# Side-chain substitutions in a minibinder against a GIY-YIG nuclease

The target is a bacterial GIY-YIG nuclease family protein.

Target sequence: MDQNMLNIGGRHFYGPYSFDEWAPPAEGGIYAILTGTGLMLNSEELLYLGISRNFADGRIGRFHYAYRSWLANSEPRGNLYIAIYPMPYASELQLALEEEKLVKLINPLCNQLHSPVMRSLFR

Starting binder sequence: MRVRATAPNIEGLTEEVIEELIEYLEDAFRDGYEAESGESVSVTVRLTEDDDYMYFDYDVDSDDEDLIIEILEEIFGNMYPKEDVEIEVL

This is the structural model for those sequences.
Amino acid sequence: MDQNMLNIGGRHFYGPYSFDEWAPPAEGGIYAILTGTGLMLNSEELLYLGISRNFADGRIGRFHYAYRSWLANSEPRGNLYIAIYPMPYASELQLALEEEKLVKLINPLCNQLHSPVMRSLFR
Amino acid sequence: MRVRATAPNIEGLTEEVIEELIEYLEDAFRDGYEAESGESVSVTVRLTEDDDYMYFDYDVDSDDEDLIIEILEEIFGNMYPKEDVEIEVL
Repeated sequence: MDQNMLNIGGRHFYGPYSFDEWAPPAEGGIYAILTGTGLMLNSEELLYLGISRNFADGRIGRFHYAYRSWLANSEPRGNLYIAIYPMPYASELQLALEEEKLVKLINPLCNQLHSPVMRSLFR
Repeated sequence: MRVRATAPNIEGLTEEVIEELIEYLEDAFRDGYEAESGESVSVTVRLTEDDDYMYFDYDVDSDDEDLIIEILEEIFGNMYPKEDVEIEVL
């Protein structure tokens, strides 16, 4: 098991994992979409923050409403990674509050590019 | 071909959000269709609603009914529980 970790907004996320190859766990939490090598992180490499009630439910993929913006801002194009902060006992409300805190703190480009209402429609 | 997805009404959407949603729906369909078939497709989505439902009317320049329905099921599964969406050919 790979135990690589990233510090995002003061939290220790697991990853980064290759977006196309990762094996999502069946639990909820916060996820981060990144581009680059994933070994060095700054605000320019973190593209998007979101929450999931179950990382393994298939909603974090090519039909995600923001997926096109992730690709357009990846370097090289298609070089995407995901990191996760599992919160298996968090309620839906707790997840939404944590997401809002991190998005306001970091303000990733791909969160900025879309209406916040879209984020709430596609949780 | 004309296909309709029917789902529960989401009240309070502004015109700006509706425009972004329609753009997403068209782009996701086009990208998914090209990924599965290797061919480009022309698609237009129109949104109407009544008190209970939203109706997403797709006009697609393809006759591949099975592929169209498969892609719509994936798109709407990202927004609604599967049991809340009905897809029918018009």

All structures and binding outcomes here are computed predictions, not measurements.

## Helix 1 and the loop after helix 2

The first trial changes the binder's helix 1, with isoleucine in place of Glu20, leucine in place of Tyr24 and tyrosine in place of Glu36. Glu20 hydrogen-bonds to target His114 and the Ser115 backbone, Tyr24 hydrogen-bonds to the target's Phe63 backbone, and Glu36 forms a salt bridge with target Arg62. Adding these substitutions should make binding far weaker. No reliable complex emerges, perhaps because so much polar anchoring disappears at once. The starting design remains the baseline, the best so far.

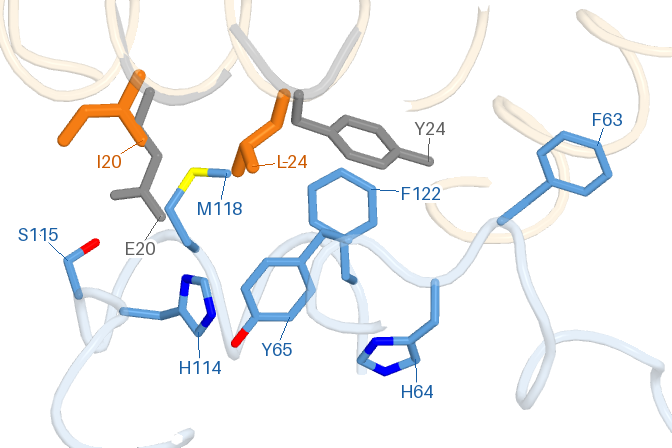
Leucine at 24 and isoleucine at 20 near target Phe63, Tyr65 and His114, with old side chains gray, new ones orange and target residues blue. The close-ups each come from a single predicted structure, whose polar contacts are dashed; the text follows the consensus of the predictions, so the two can differ.

Next comes aspartate alone in place of Glu36, the partner of target Arg62. Incorporating it is predicted to boost affinity, and it enters the baseline. Asp36 keeps the salt bridge, and binder Glu74 now pairs with Arg62 too. The shorter acid may hold the arginine where both can reach it.

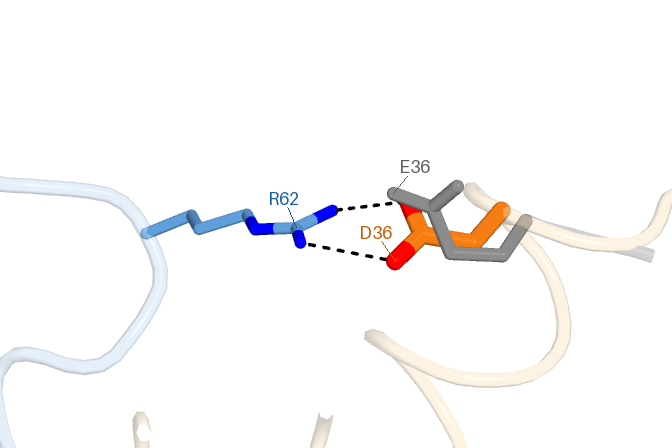
Aspartate in place of Glu36, with target Arg62.

Valine goes in place of Met79, which rests on target Leu121 and Phe122 from the loop after helix 2. Predicted binding is reduced, so methionine stays. Valine touches Phe122 but misses Leu121, suggesting that greasiness is not enough without reach.

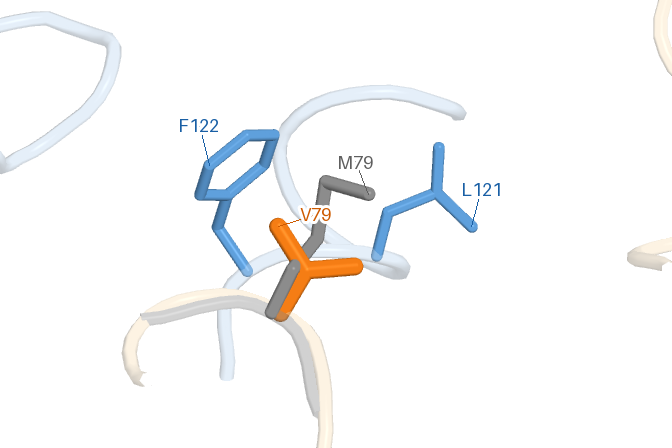
Valine in place of Met79, with target Leu121 and Phe122.

Now try arginine in place of Tyr24, which supplements its hydrogen bond by packing against target Phe63, Tyr65 and Phe122. Grafting it onto the baseline greatly loosens the modelled grip, and it is dropped. The binder finds no dependable placement. A flexible, charged chain is probably a poor replacement for a flat ring among aromatic neighbors.

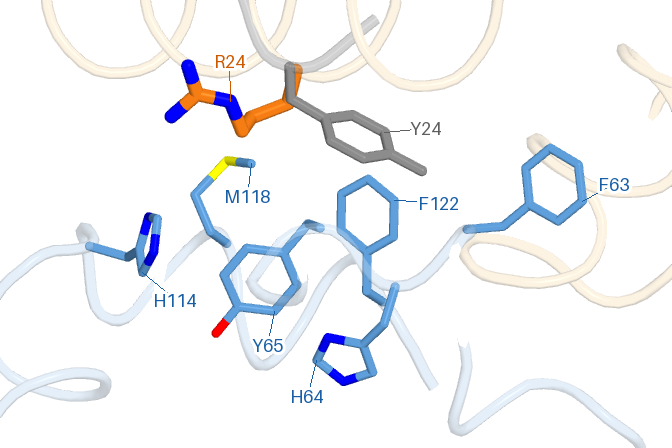
Arginine in place of Tyr24, with target Phe63, Tyr65 and Phe122.

## Around target Phe63 and Arg68

Consider lysine in place of Asp27, which pairs with target Arg68, together with asparagine in place of Ile71, which leans on target Phe63 from helix 2. They hurt predicted binding badly and are discarded. The complex becomes too uncertain to read. Either charge reversal or lost hydrophobic packing could be responsible, and this trial cannot separate them.

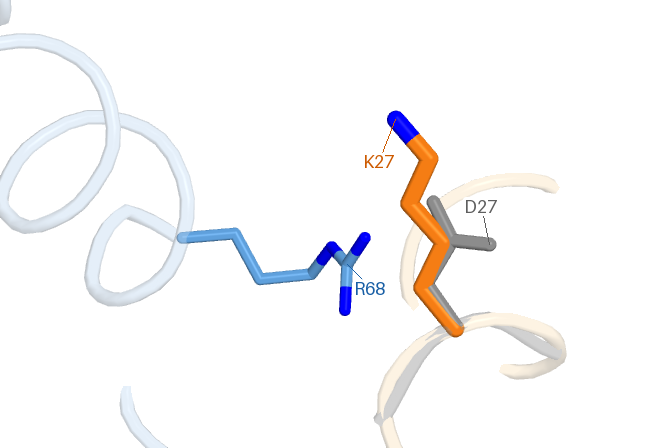
Lysine in place of Asp27, with target Arg68.

The next trial puts phenylalanine in place of Tyr24, valine in place of Ala35 and aspartate in place of Asn78. Tyr24 sits among the target's aromatic rings, Ala35 grazes target Arg62, and Asn78 lies against target Arg59, Phe63 and Phe122. By the model's reckoning, this variant binds more weakly than the baseline, which stands. Phe24 keeps the ring packing but lacks the hydroxyl that bonds to the Phe63 backbone. Val35 adds little, and Asp78 retains only Arg59. The losses at 24 and 78 may both contribute.

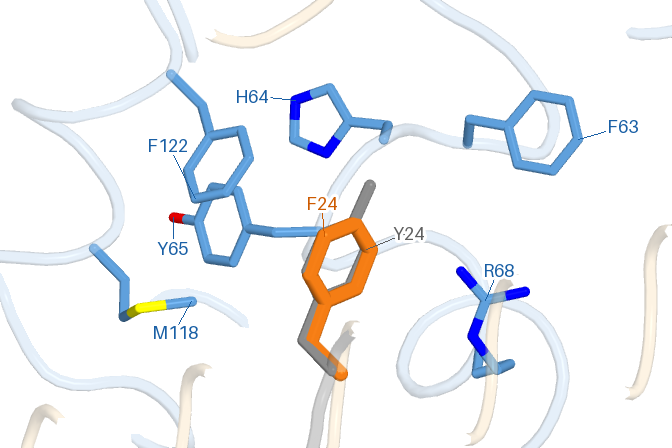
Phenylalanine in place of Tyr24, with target Phe63, Tyr65 and Phe122.

Another variant has alanine in place of Leu13, aspartate in place of Glu74 and glutamine in place of Ile75. Leu13 brushes target Val117, while Glu74 and Ile75 contact target Phe63, and Glu74 also reaches Arg62. Adding these should make binding much weaker, so none is kept. Ala13 loses touch with the target. Both helix 2 residues still meet Phe63, but the salt bridge from 74 is gone, and polar glutamine plausibly covers the ring less favorably than isoleucine.

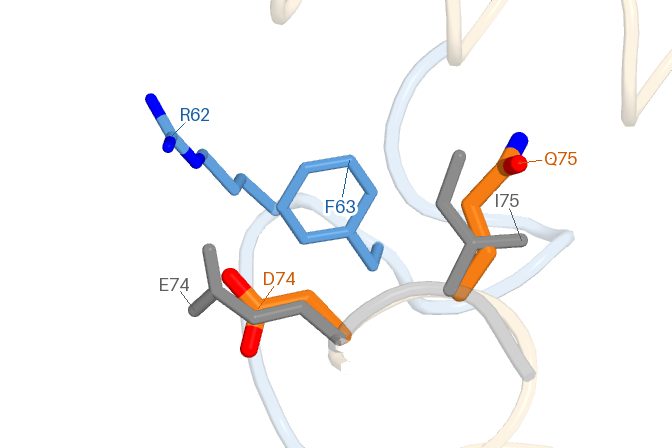
Aspartate at 74 and glutamine at 75, with target Arg62 and Phe63.

## Positions 79 and 80 and the target's arginines

Glutamate returns in place of Asp36, the partner of target Arg62, alongside glutamine in place of Tyr80, a loop residue that only skims target Arg59. Incorporating both is expected to raise affinity, and they join the baseline. Gln80 makes a backbone-to-backbone hydrogen bond with target Leu121 and packs against Leu121 and Arg123. Binder Leu21 also gains Leu121, and Asn78 trades aromatic packing for a hydrogen bond to the target's Phe63 backbone. Glu36 and Glu74 both let go of Arg62, so the reseated loop is the likelier benefit, though it is not tested alone.

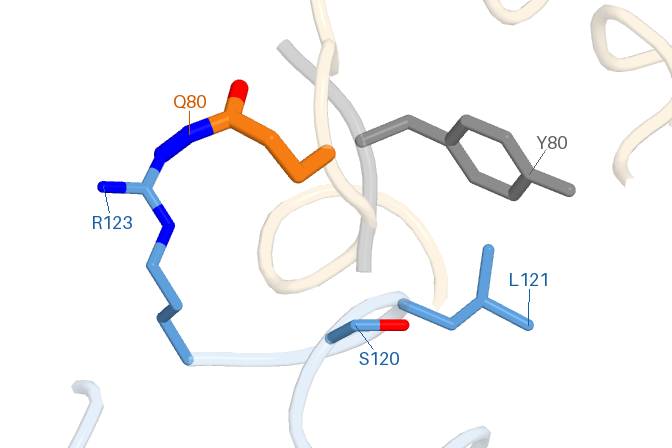
Glutamine in place of Tyr80, with target Leu121 and Arg123 and the old binder overlaid on the new pose.

Glutamine goes in place of Met79, which still spans target Leu121 and Phe122. Predicted binding is sharply reduced, and the baseline holds. Like valine, glutamine keeps only Phe122. Its length resembles methionine's, so its polar amide is the probable misfit on this hydrophobic patch.

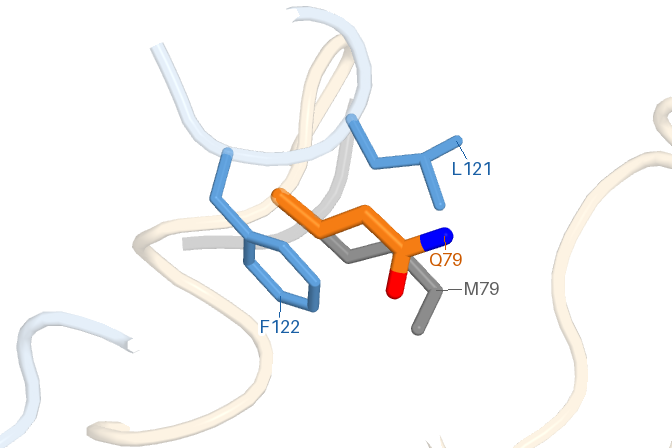
Glutamine in place of Met79, with target Leu121 and Phe122.

Lysine in place of Asp27, which is salt-bridged to target Arg68, is now tried alone. Grafting it on leaves the modelled grip about the same, and it is not adopted. Lysine still lies against Arg68, so that salt bridge seems dispensable. This casts suspicion on asparagine at 71 in the earlier pair, although the baseline has since changed.

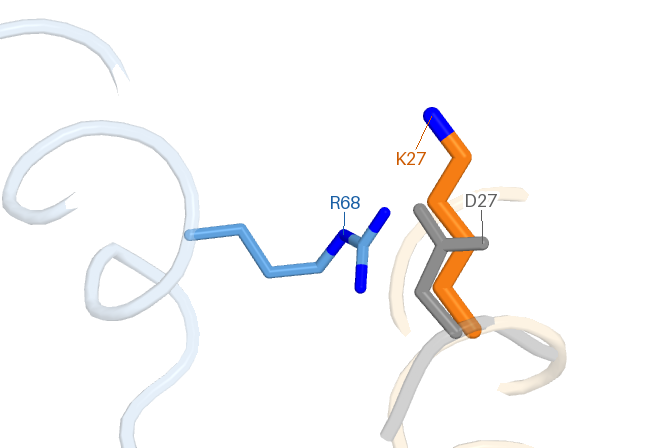
Lysine in place of Asp27, with target Arg68.

Take leucine in place of Asp27, glutamate in place of Ala35 and glutamine in place of Met79. The old residues respectively pair with target Arg68, graze Arg62, and cover Leu121 and Phe122. The combination hurts predicted binding greatly and is set aside. Leu27 stays against Arg68, Glu35 gains a salt bridge to Arg62, and the Gln79 backbone bonds to target Arg59. However, Leu121 loses its packing with 79 and its backbone bond with binder Gln80. Glutamine at 79, costly by itself, is the likely cause.

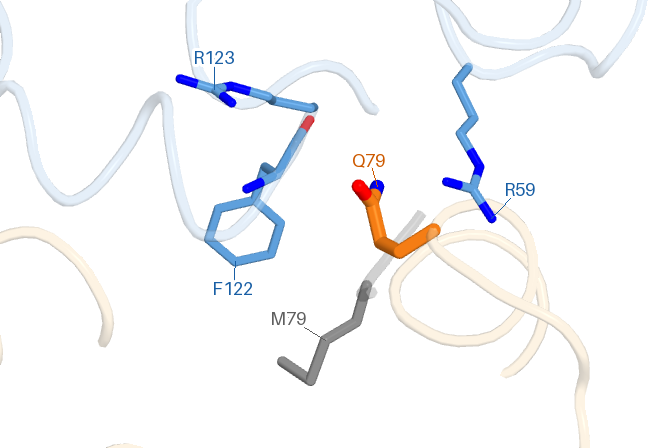
Glutamine in place of Met79, with target Arg59, Phe122 and Arg123 and the old binder overlaid on the new pose.

The next variant carries glutamate in place of Ala35, aspartate in place of Glu36 and arginine in place of Gln80. Ala35 hardly meets target Arg62, Glu36 has no lasting contact, and Gln80 holds target Leu121 and Arg123. By the model's reckoning it is a stronger binder, and it becomes the baseline. Glu35 and Asp36 both pair with Arg62, while Arg80 keeps the backbone bond to Leu121 and forms a salt bridge with target Glu92. Binder Asp27 releases target Arg68, and binder Asp31 packs against it. Better charge matching probably explains the gain, though no one substitution can claim it.

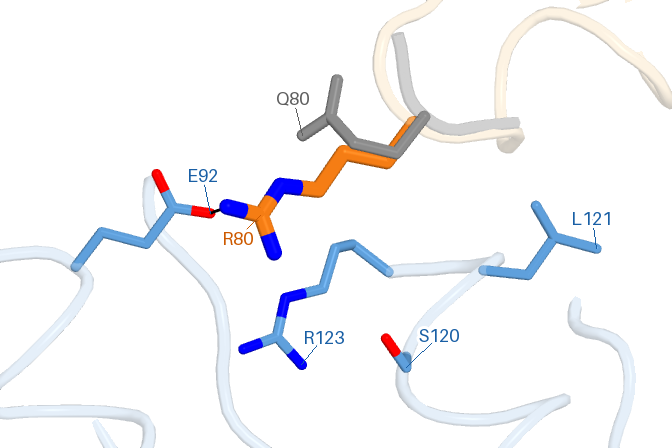
Arginine in place of Gln80, with target Glu92, Leu121 and Arg123.

Proline goes in place of Glu11, glutamine in place of Met79 and isoleucine in place of Glu86. Glu11, in a loop, brushes target Val117, Met79 covers target Leu121 and Phe122, and Glu86, on a strand, has no stable target contact. Adding these should make binding weaker, and they are left out. Neither Pro11 nor Ile86 engages the target. Gln79 again misses Leu121, as does binder Leu21 now, so thinner hydrophobic packing is a reasonable explanation.

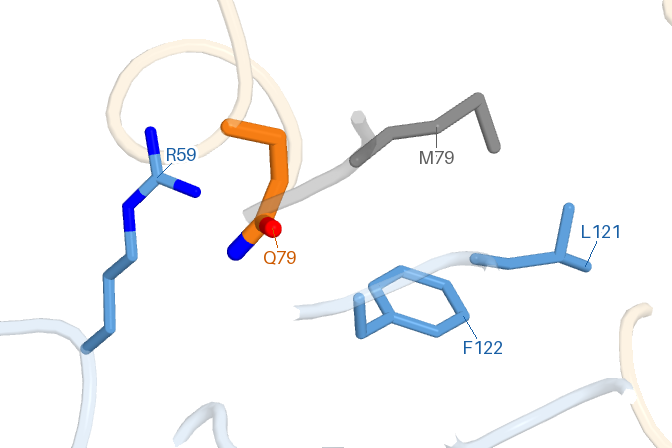
Glutamine in place of Met79, with target Arg59, Leu121 and Phe122.

## Where the helices meet target Arg62, Phe63 and His114

Now arginine in place of Tyr24 accompanies aspartate in place of Glu74. Tyr24 bonds to the target's Phe63 backbone and nestles against Tyr65, Met118 and Phe122, while Glu74 touches Phe63. Incorporating the pair is predicted to cut affinity steeply, and the baseline stays. No credible arrangement is found. Arginine at 24 did the same alone, so it probably suffices to explain this.

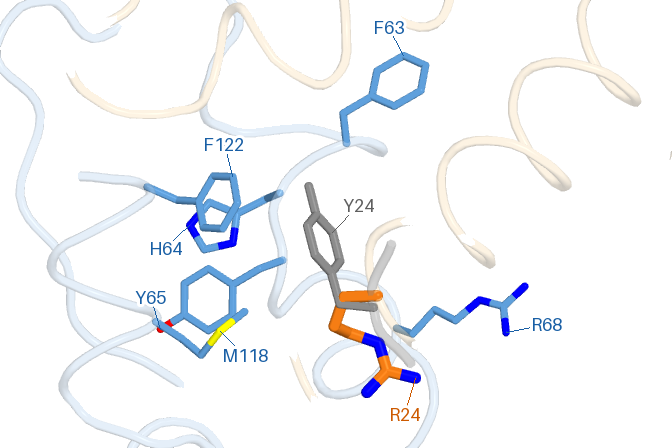
Arginine in place of Tyr24, with target Phe63, Tyr65, Met118 and Phe122.

Asparagine in place of Asp36 removes a charge that pairs with target Arg62 while preserving the shape. Predicted binding is reduced, so aspartate remains. Asn36 makes only glancing contact with Arg62, and binder Ile71 slips off target Phe63. The charge seems to matter here, even though binder Asp27 regains target Arg68.

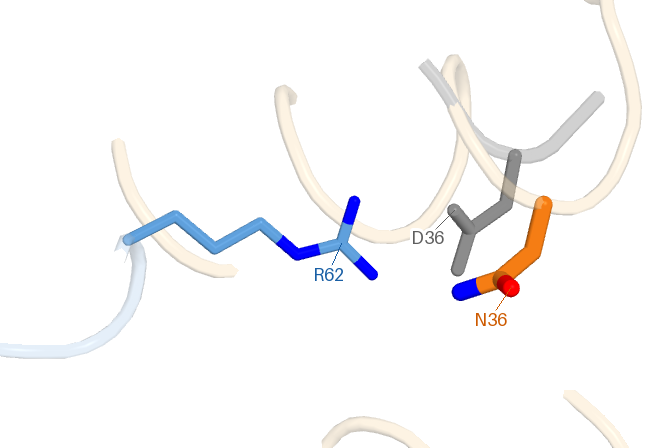
Asparagine in place of Asp36, with target Arg62.

Next are asparagine in place of Glu20, valine in place of Ala28 and glutamine in place of Gly77. Glu20 holds target His114, Ser115 and Met118, Ala28 lightly touches target Phe63 and Arg68, and the Gly77 backbone bonds to target Arg59. Grafting these on loosens the modelled grip considerably, and none is retained. Val28 packs against Phe63 and Gln77 preserves the backbone bond, but the shorter, neutral Asn20 loses hold of the target. Binder Leu21 and Met79 also leave target Leu121. The missing anchor at 20 is a plausible contributor.

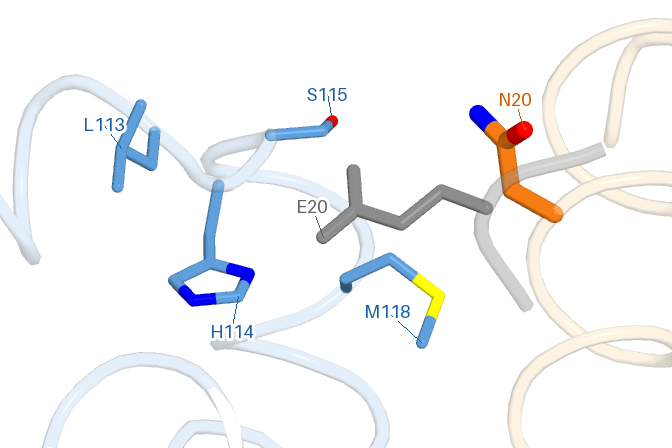
Asparagine in place of Glu20, with target His114, Ser115 and Met118.

Consider isoleucine in place of both Glu20 and Leu21, with glutamine in place of Gly77. Glu20 bonds to target His114 and Ser115, Leu21 contacts target Met118, Leu121 and Phe122, and Gly77 bonds to target Arg59. The set hurts predicted binding severely and is passed over. Each isoleucine reaches only Met118. Gln77 keeps its backbone bond, but binder Lys82 comes near the like-charged Arg59. Lost hydrogen bonds, poorer packing and repulsion could all play a part.

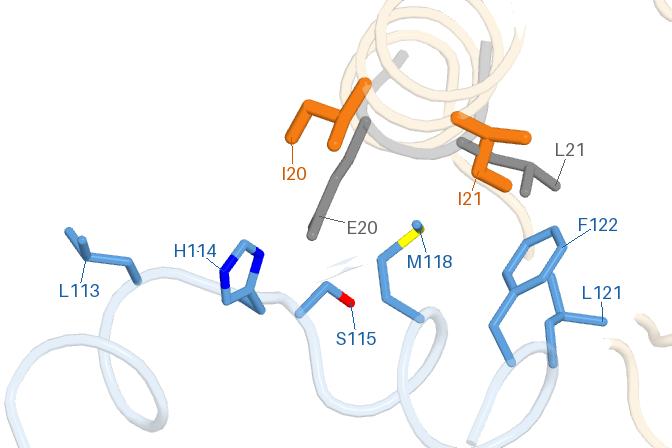
Isoleucine at 20 and 21, with target His114, Ser115, Met118, Leu121 and Phe122.

Isoleucine in place of Glu20, the partner of target His114 and Ser115, is then tried alone. By the model's reckoning, the variant is a far weaker binder than the baseline. Ile20 scarcely reaches target Met118, and binder Lys82 again approaches target Arg59. This substitution is damaging on its own, most likely because a hydrocarbon cannot replace the carboxylate's hydrogen bonds.

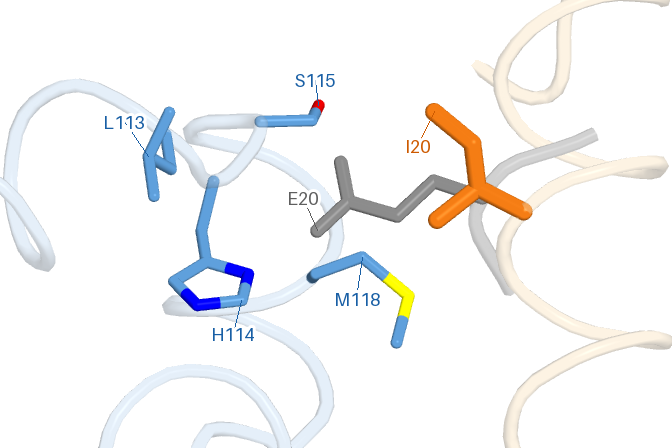
Isoleucine in place of Glu20, with target His114, Ser115 and Met118.

## What the target wants from a binder

The best design is the standing baseline, with glutamate in place of the original Ala35, aspartate in place of Glu36 and arginine in place of Tyr80. Its interface is modelled with confidence, and it is predicted to bind far better than the start.

Final binder sequence: MRVRATAPNIEGLTEEVIEELIEYLEDAFRDGYEEDSGESVSVTVRLTEDDDYMYFDYDVDSDDEDLIIEILEEIFGNMRPKEDVEIEVL

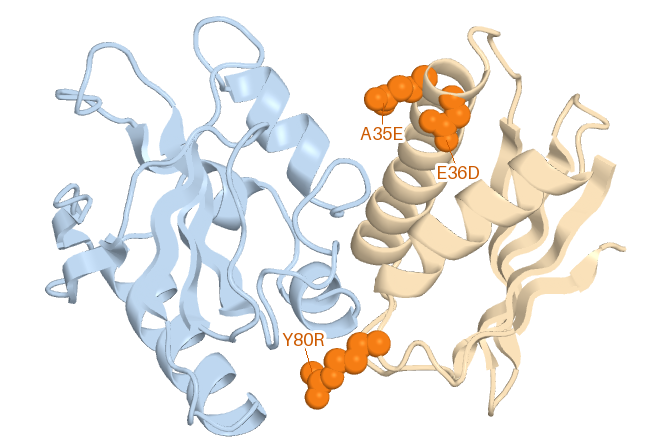
The final complex, with the target pale blue, the binder pale orange and side chains that differ from the start as orange spheres.

The predictions favor a hydrophobic center with polar anchors. Binder position 24 suits tyrosine, whose ring packs among target Tyr65, Met118 and Phe122 while its hydroxyl bonds to the Phe63 backbone. Position 20 suits glutamate, reaching target His114 and Ser115. Position 79 suits a long, flexible, nonpolar methionine across target Leu121 and Phe122. Leu21 on that same patch, and Ile71 and Ile75 against target Phe63, also look worth keeping, though they were changed only in combinations.

Around this center, the predictions favor acids at binder positions 35 and 36 for target Arg62, and arginine at 80, which reaches target Glu92 while its backbone bonds to Leu121. Binder Asp31 pairs with target Arg68, and position 27 appears tolerant. The predictions argue against arginine at 24, isoleucine at 20, a short or polar residue at 79, and neutralizing Asp36.